The surface this binder covers, on a plant autophagy-related protein, is an exposed strand with a hydrophobic patch on either side and several lysines and arginines around the rim. The binder lays its second and third helices across it and pairs its C-terminal tail with the strand.

Target sequence: MSTSSFKQEHDFEKRHAEAARIREKYPDRIPVIVEKAERSDIPNIDKKKYLVPADLTVGQFVYVIRKRIKLSAEKAIFIFVDNVLPPTGSLMSAIYDERKDEDGFLYVTYSGENTFG

Starting minibinder, 74 residues: SNREEYYAMVRKNLKKLKKLVKKIEKEKSKKKKEKIKRKFFDLFAITLRLINMGGGKASLMAELLDNLLRVMVY

Backbone model:
């Protein structure tokens, strides 16, 4: 049920070619797709495609996403890869190497705590 | 102390990063924009390392990450 809208909108060959091109051209950056969880009432993000510096931690990436969706400081946000909360201290490059999709993108879902239960 | 030396280098780099962001936002040529973005990400990586070497001061880290906010999207 958690099929990415990016995957629905773009066929595998195009996604794979794009991710491969990005990784060849920008080996120090991670191609990431960021999407809101279907049932979350957290604000929508305006863009799905991101080039994330490889040396960023998960926690630093979350900071950027919070600011992008203009989430107030008191509101919780969680990110998921393969429905699992990655450790905030992990490098995004490590998450990418372990969890990237077959098409070469890393798929990240964000959610507010109250809408996930 | 070495910490203040790191902070001075970081603040100099943050000013440069802010200028690069403005150039990226104004640039209409895809090829020129990509060239400016490469300069941005190279300097970003150096500055991130300097902040961490100086003890990871949260205010400097937040300022660094704010620059990424507008550049990370493609």
């Amino acid at each position: 049920m958690s099929t990415s809208s990016f995957k629905q909108e773009h066929d595998f060959e195009k996604r794979h070619a794009e991710a491969a091109r990005i990784r060849e051209k920008y080996p120090d950056r991670i191609p990431v797709i960021v999407e809101k969880a279907e049932r979350s009432d957290i604000p929508n993000i305006d863009k799905k495609k991101y080039l994330v510096p490889a040396d960023l931690t998960v926690g630093q990436f979350v900071y950027v996403i919070r600011k992008r969706i203009k989430l107030s400081a008191e509101k919780a946000i969680f990110i998921f890869v393969d429905n699992v909360l990655p450790p905030t201290g992990s490098l995004m490059s490590a998450i990418y190497d372990e969890r990237k999709d077959e098409d070469g993108f890393l798929y990240v879902t964000y959610s507010g705590e109250n809408t996930f239960g | 102390s070495n910490r203040e030396e790191y902070y001075a280098m970081v603040r100099k780099n943050l000013k440069k990063l802010k200028k690069l962001v403005k150039k990226i936002e104004k640039e209409k040529s895809k090829k020129k924009k990509e060239k400016i973005k490469r300069k941005f990400f190279d300097l970003f990586a150096i500055t991130l390392r300097l902040i961490n070497m100086g003890g990871g001061k949260a205010s400097l880290m937040a300022e660094l990450l704010d620059n990424l906010l507008r550049v990370m999207v493609y």

All structures and changes in binding here come from computation, not experiment. Each candidate is built on the baseline, the best design so far, and compared with it.

The first candidate is K37D+D66F. The binder's Lys37, in helix 2, has no lasting contact with the target, while its Asp66, in helix 3, hydrogen-bonds to target Tyr63. By the model, the pair is far less likely to bind. No reliable bound structure emerges, so the contacts cannot say which replacement is responsible.

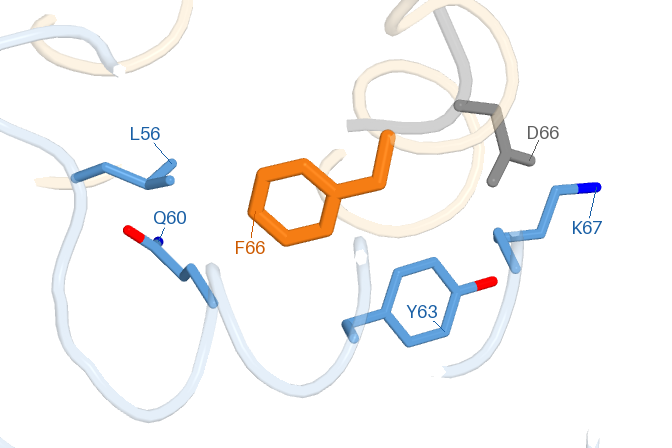
D66F beside target Tyr63 and Lys67, with the old side chain in gray, the new one in orange and target residues in blue. Throughout, dashed lines are the polar contacts of just the one model drawn; a bond that most other predictions lack is treated as absent in the text.

F41W+Y74L changes two aromatics. Phe41 in helix 2 rests on target Arg29 and Pro53, and Tyr74 at the tail's end lies against target Ile22, Lys49, Tyr50 and Leu51. Predicted binding is about the same, and the baseline stays. Trp41 adds target Tyr26 and Leu51, and Leu74 keeps the tyrosine's partners, but the binder's Phe44 and Met72 lose some packing. Gains and losses may cancel.

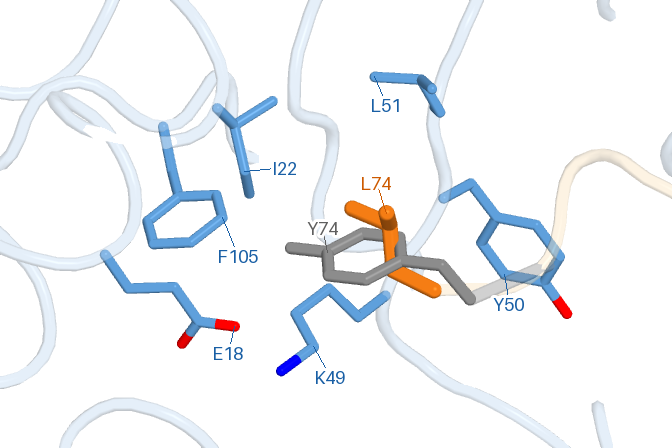
Y74L among target Ile22, Lys49, Tyr50 and Leu51.

F44M replaces a helix 2 ring that covers target Pro53 and Leu56. The model finds it about as likely to bind, so it is not kept. Met44 touches only Pro53, suggesting that a flexible hydrophobic side chain is enough here.

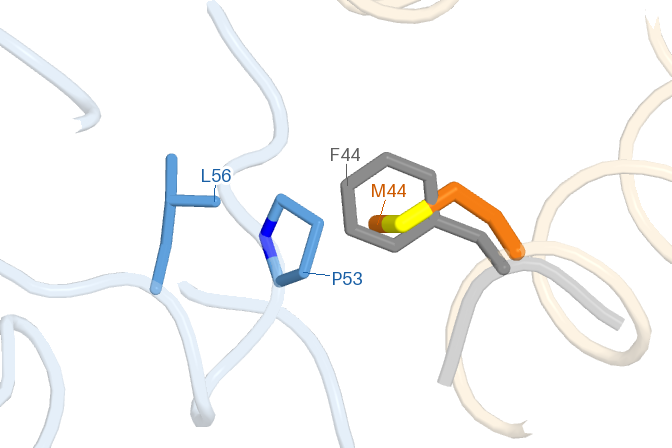
F44M next to target Pro53 and Leu56.

F41Y adds a hydroxyl to the ring lying on target Arg29 and Pro53. This candidate is far more likely to bind, by the model, and becomes the baseline. Tyr41 retains that packing and hydrogen-bonds to the backbone of target Leu51. The hydroxyl probably satisfies an exposed backbone group, tying helix 2 to the same strand that the tail holds.

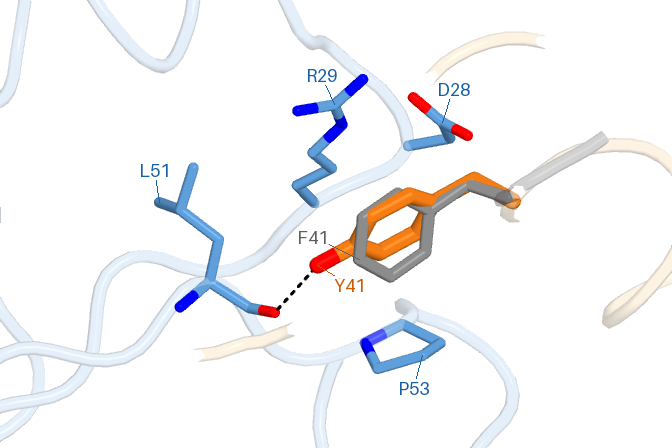
F41Y with target Arg29, Leu51 and Pro53.

Next comes R38D+M72I. Arg38 in helix 2 forms a salt bridge with target Asp28 but sits near the equally positive target Arg29. Met72 in the tail contacts target Tyr50, Phe61 and Val64. The model rates the pair more likely to bind, and both are carried forward. Asp38 now pairs with target Arg29, while Ile72 adds target Val52 and preserves the backbone hydrogen bond to target Leu51. Relief of charge repulsion and a snugger branched side chain are both plausible, but their effects are not separated.

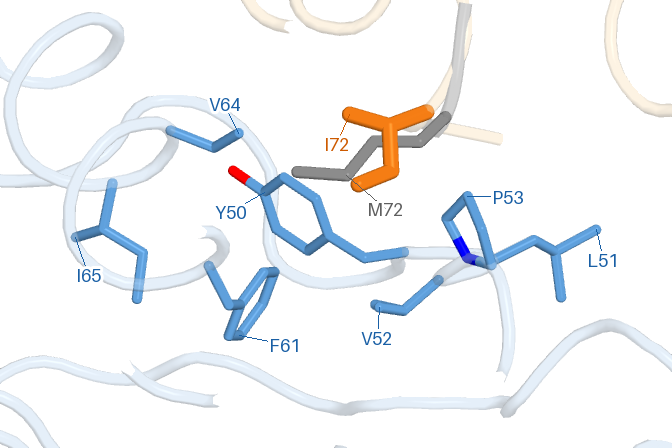
M72I against target Tyr50, Val52, Phe61 and Val64.

Y41F removes the hydroxyl bonded to the backbone of target Leu51. Binding becomes less likely in the model, so the tyrosine stays. Phe41 still meets target Arg29 and Pro53 but no longer reaches Leu51, which supports the hydrogen bond as the source of tyrosine's advantage.

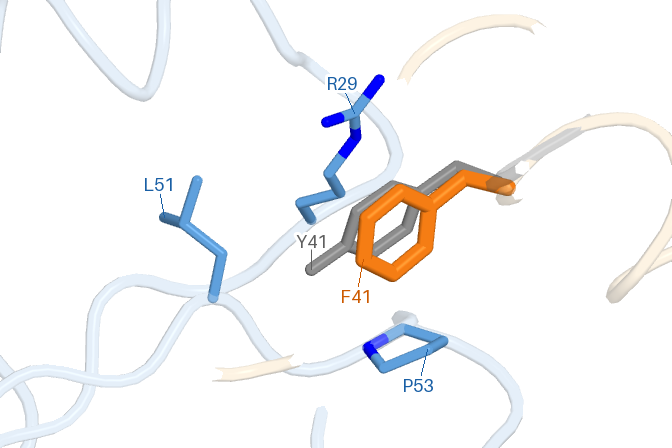
Y41F beside target Arg29, Leu51 and Pro53.

D66G+I72R alters Asp66, which bonds to target Tyr63 and Lys67, and Ile72, which sits among target Tyr50, Val52, Phe61 and Val64. The result is predicted to be far less likely to bind and is dropped. The model cannot place it with confidence. Arginine would bring a charge into a hydrophobic pocket, and glycine would remove polar contacts and could loosen helix 3; either might account for the loss.

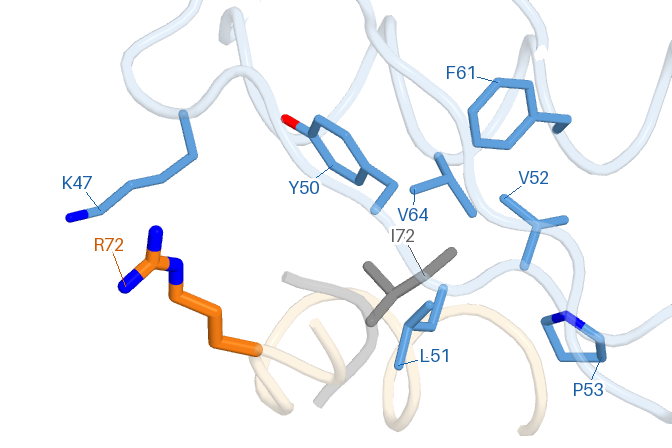
I72R, overlaid on the baseline's pose, near target Tyr50, Val52, Phe61 and Val64.

Y74W enlarges the terminal ring, which in this baseline hydrogen-bonds to target Glu18 as well as touching target Ile22 and the strand. The modelled chance of binding hardly moves, and Tyr74 remains. Trp74 keeps those interactions and extends to target Pro31 and Phe105. The contacts do not explain why the extra reach brings no benefit.

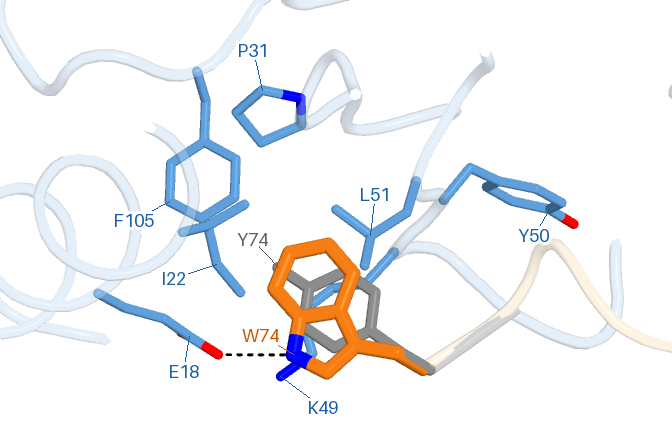
Y74W surrounded by target Glu18, Ile22, Pro31, Leu51 and Phe105.

Y41F+L65M combines removal of the hydroxyl that reaches target Leu51 with a change at Leu65, which leans from helix 3 onto target Gln60 and Tyr63. By the model it is far less likely to bind, and it is set aside. Met65 adds target Leu56, but the hydroxyl's bond is gone, as is the salt bridge from binder Asp66 to target Lys67. Since Y41F alone costs less, methionine seems to add a penalty, at least alongside Phe41.

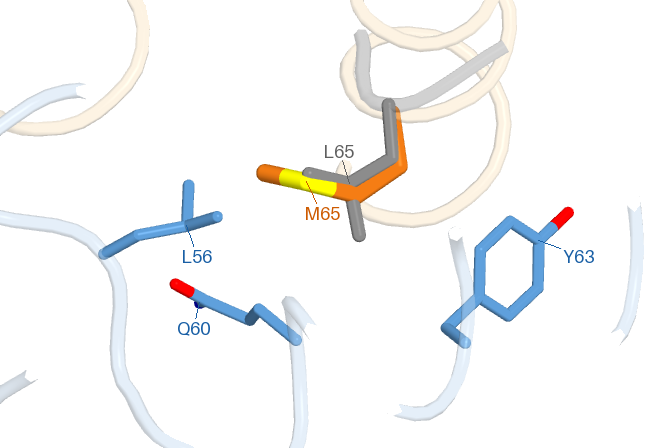
L65M with target Leu56, Gln60 and Tyr63.

K37D+D38F changes neighbors in helix 2: Lys37 only grazes target Arg29, and Asp38 forms a salt bridge with it. The prediction makes binding far less likely, leaving the baseline in place. Asp37 takes over the salt bridge, and Phe38 lies on target Lys25 and Tyr26. These reasonable-looking contacts do not explain the drop. Both candidates containing K37D fare badly, but neither isolates it.

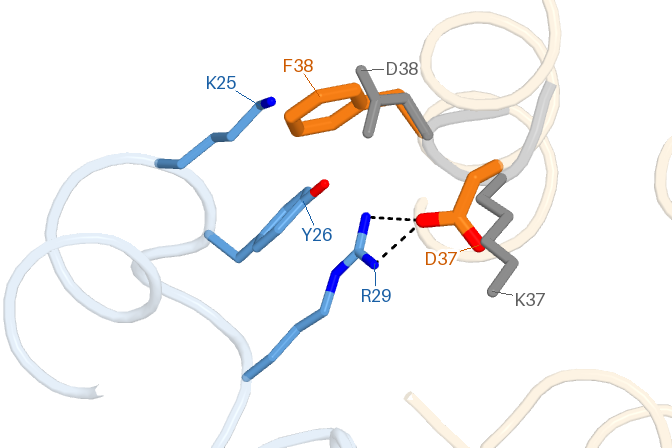
K37D+D38F facing target Lys25, Tyr26 and Arg29.

A62K puts a long, positive side chain where a helix 3 alanine touches target Tyr63. It is about as likely to bind, by the model, and is not adopted. Lys62 still meets Tyr63 but lies near target Lys67, which loses its salt bridge to binder Asp66. That bridge apparently contributes little.

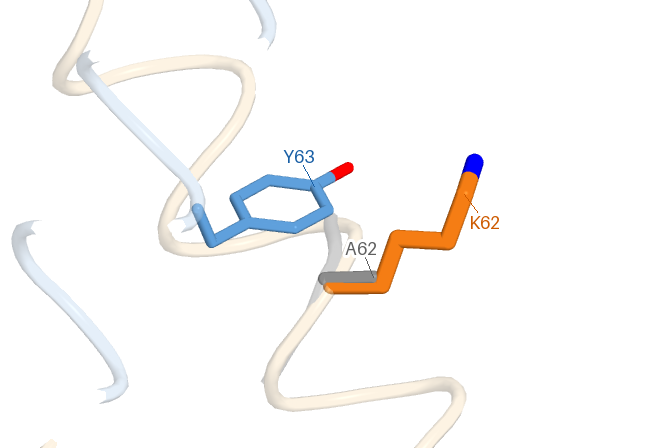
A62K next to target Tyr63.

L69A+V73S trims two hydrophobic residues. Leu69 in helix 3 contacts target Val64, Lys67 and Arg68, and Val73 in the tail contacts target Lys47, Tyr50 and Arg68. The model judges this candidate more likely to bind, and it becomes the baseline. Ala69 keeps only the backbone hydrogen bond to target Arg68, Ser73 gains a hydrogen bond to that arginine, and binder Leu65 regains target Val64. Small or polar groups may suit this charged rim better, though neither replacement can be credited alone.

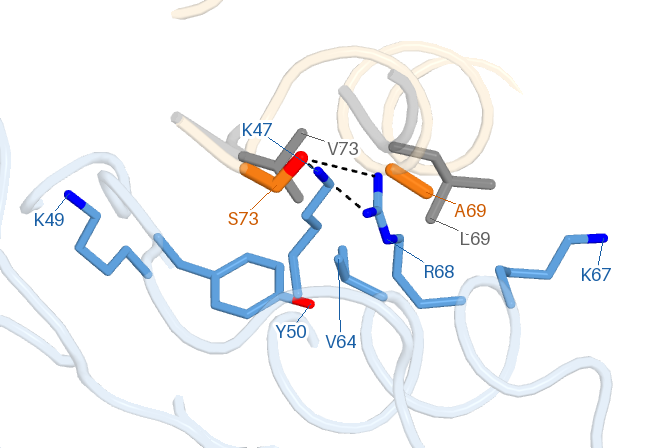
L69A+V73S near target Lys47, Tyr50, Val64, Lys67 and Arg68.

D38S removes the charge paired with target Arg29. The computed likelihood of binding is essentially unchanged, so Asp38 stays. Ser38 hydrogen-bonds to the arginine, and binder Glu34 picks up a salt bridge with it. A small polar residue seems sufficient when a nearby acid can step in.

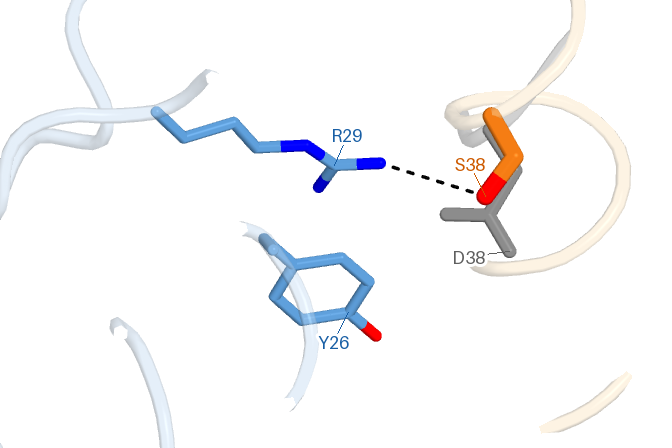
D38S beside target Tyr26 and Arg29.

L68D places an acid where a helix 3 leucine covers target Pro53 and Leu56. Binding is far less likely by the model, and the leucine is retained. No dependable complex is predicted, probably because burying a carboxylate on this nonpolar patch strips away its water without offering it a partner.

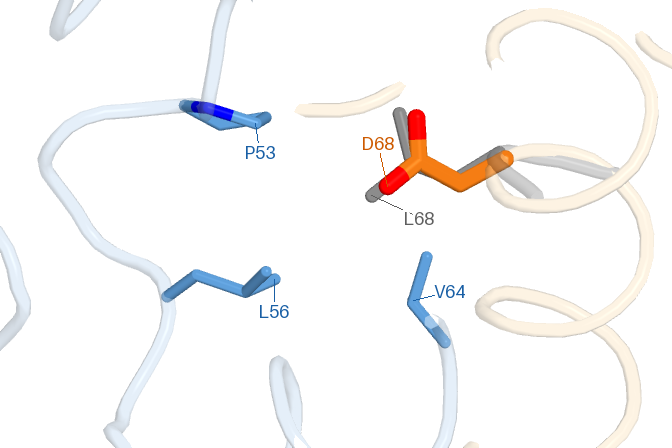
L68D, superimposed on the baseline's pose, with target Pro53, Leu56 and Val64.

In N67Y+Y74F, Asn67 of helix 3 has no regular target partner, while Tyr74 packs by the strand and hydrogen-bonds to target Glu18. The model sees no real difference, and neither replacement is kept. Tyr67 also makes no lasting contact, and Phe74 holds the packing and backbone pairing without the Glu18 bond. This hydroxyl therefore looks dispensable.

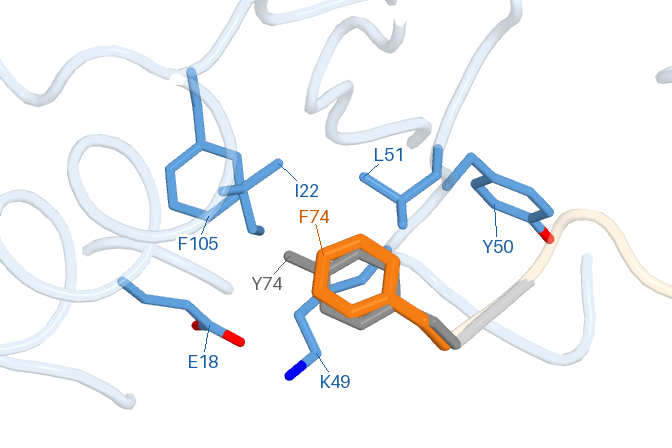
Y74F among target Glu18, Ile22, Lys49 and Leu51.

S73P+Y74F removes the tail hydroxyls that reach target Arg68 and Glu18, respectively. This pair is predicted to be about as likely to bind as the baseline, which stands. Pro73 rests against target Lys47, Tyr50 and Arg68, and Phe74 still pairs with the backbone of target Lys49, although binder Ile72 loses target Phe61. The tail's backbone pairing may matter more than its side-chain hydrogen bonds.

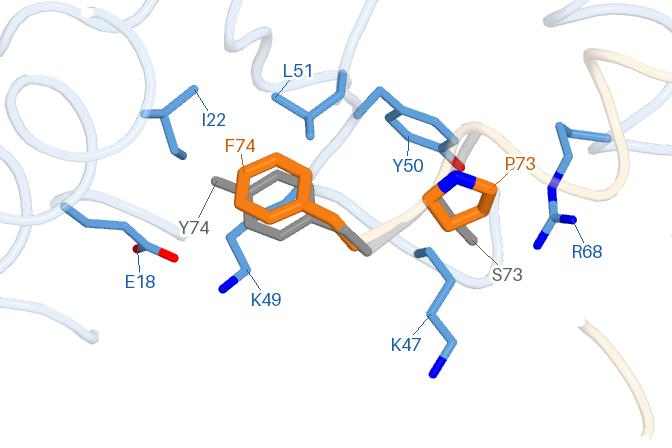
S73P+Y74F with target Glu18, Lys47, Lys49, Tyr50 and Arg68.

F44E swaps the helix 2 ring on target Pro53 and Leu56 for an acid. By the model, it is less likely to bind, and Phe44 stays. Glu44 forms a salt bridge with target Arg29, but binder Asp38 loses its own, and binder Tyr41 loses both its bond to target Leu51 and its contact with target Pro53. The acid appears to trade hydrophobic cover for a charge pair that disturbs its neighbors.

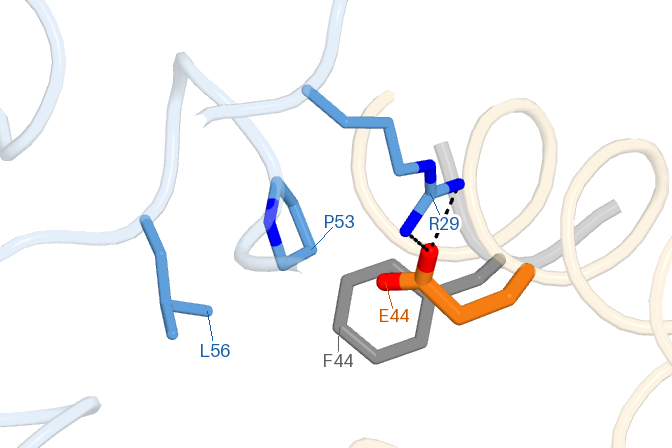
F44E near target Arg29, Pro53 and Leu56.

The best design overall carries R38D+F41Y+L69A+M72I+V73S. By the model it is far more likely to bind than the start, and its interface is predicted with confidence.

Its sequence: SNREEYYAMVRKNLKKLKKLVKKIEKEKSKKKKEKIKDKFYDLFAITLRLINMGGGKASLMAELLDNLARVISY

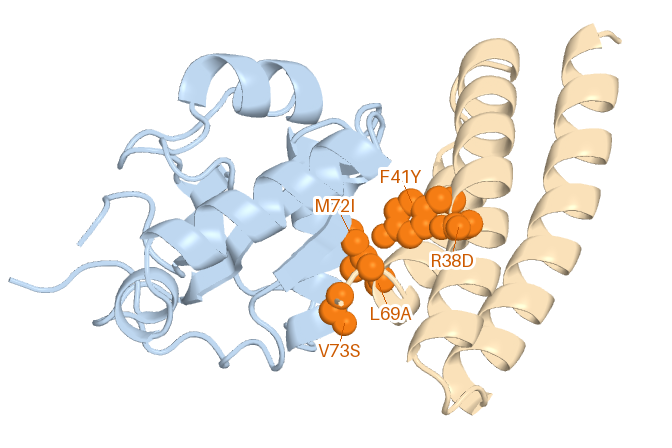
The whole final complex, with the target in pale blue, the binder in pale orange and side chains that differ from the start as orange spheres.

For this target, the predictions favor a binder that holds the exposed strand through backbone pairing at binder positions 72 and 74 and a tyrosine at 41, whose hydroxyl reaches the backbone of target Leu51. Around these they favor hydrophobic binder residues: isoleucine at 72 in the pocket lined by target Tyr50 and Val64, leucine at 65 against target Tyr63, and leucine at 68 with phenylalanine or methionine at 44 over target Pro53. Binder position 74 accepts several large hydrophobic side chains, with no predicted reward for extra bulk.

At the positive rim, the predictions favor aspartate or serine at binder position 38, facing target Arg29, and alanine at 69 together with serine or proline at 73, beside target Arg68. They argue against removing the binder's Tyr41 hydroxyl or putting an acid at 44 or 68. Arginine at 72, aspartate at 37, phenylalanine at 38, methionine at 65 and loss of binder Asp66 are also suspect, though each appears only in combination with another replacement.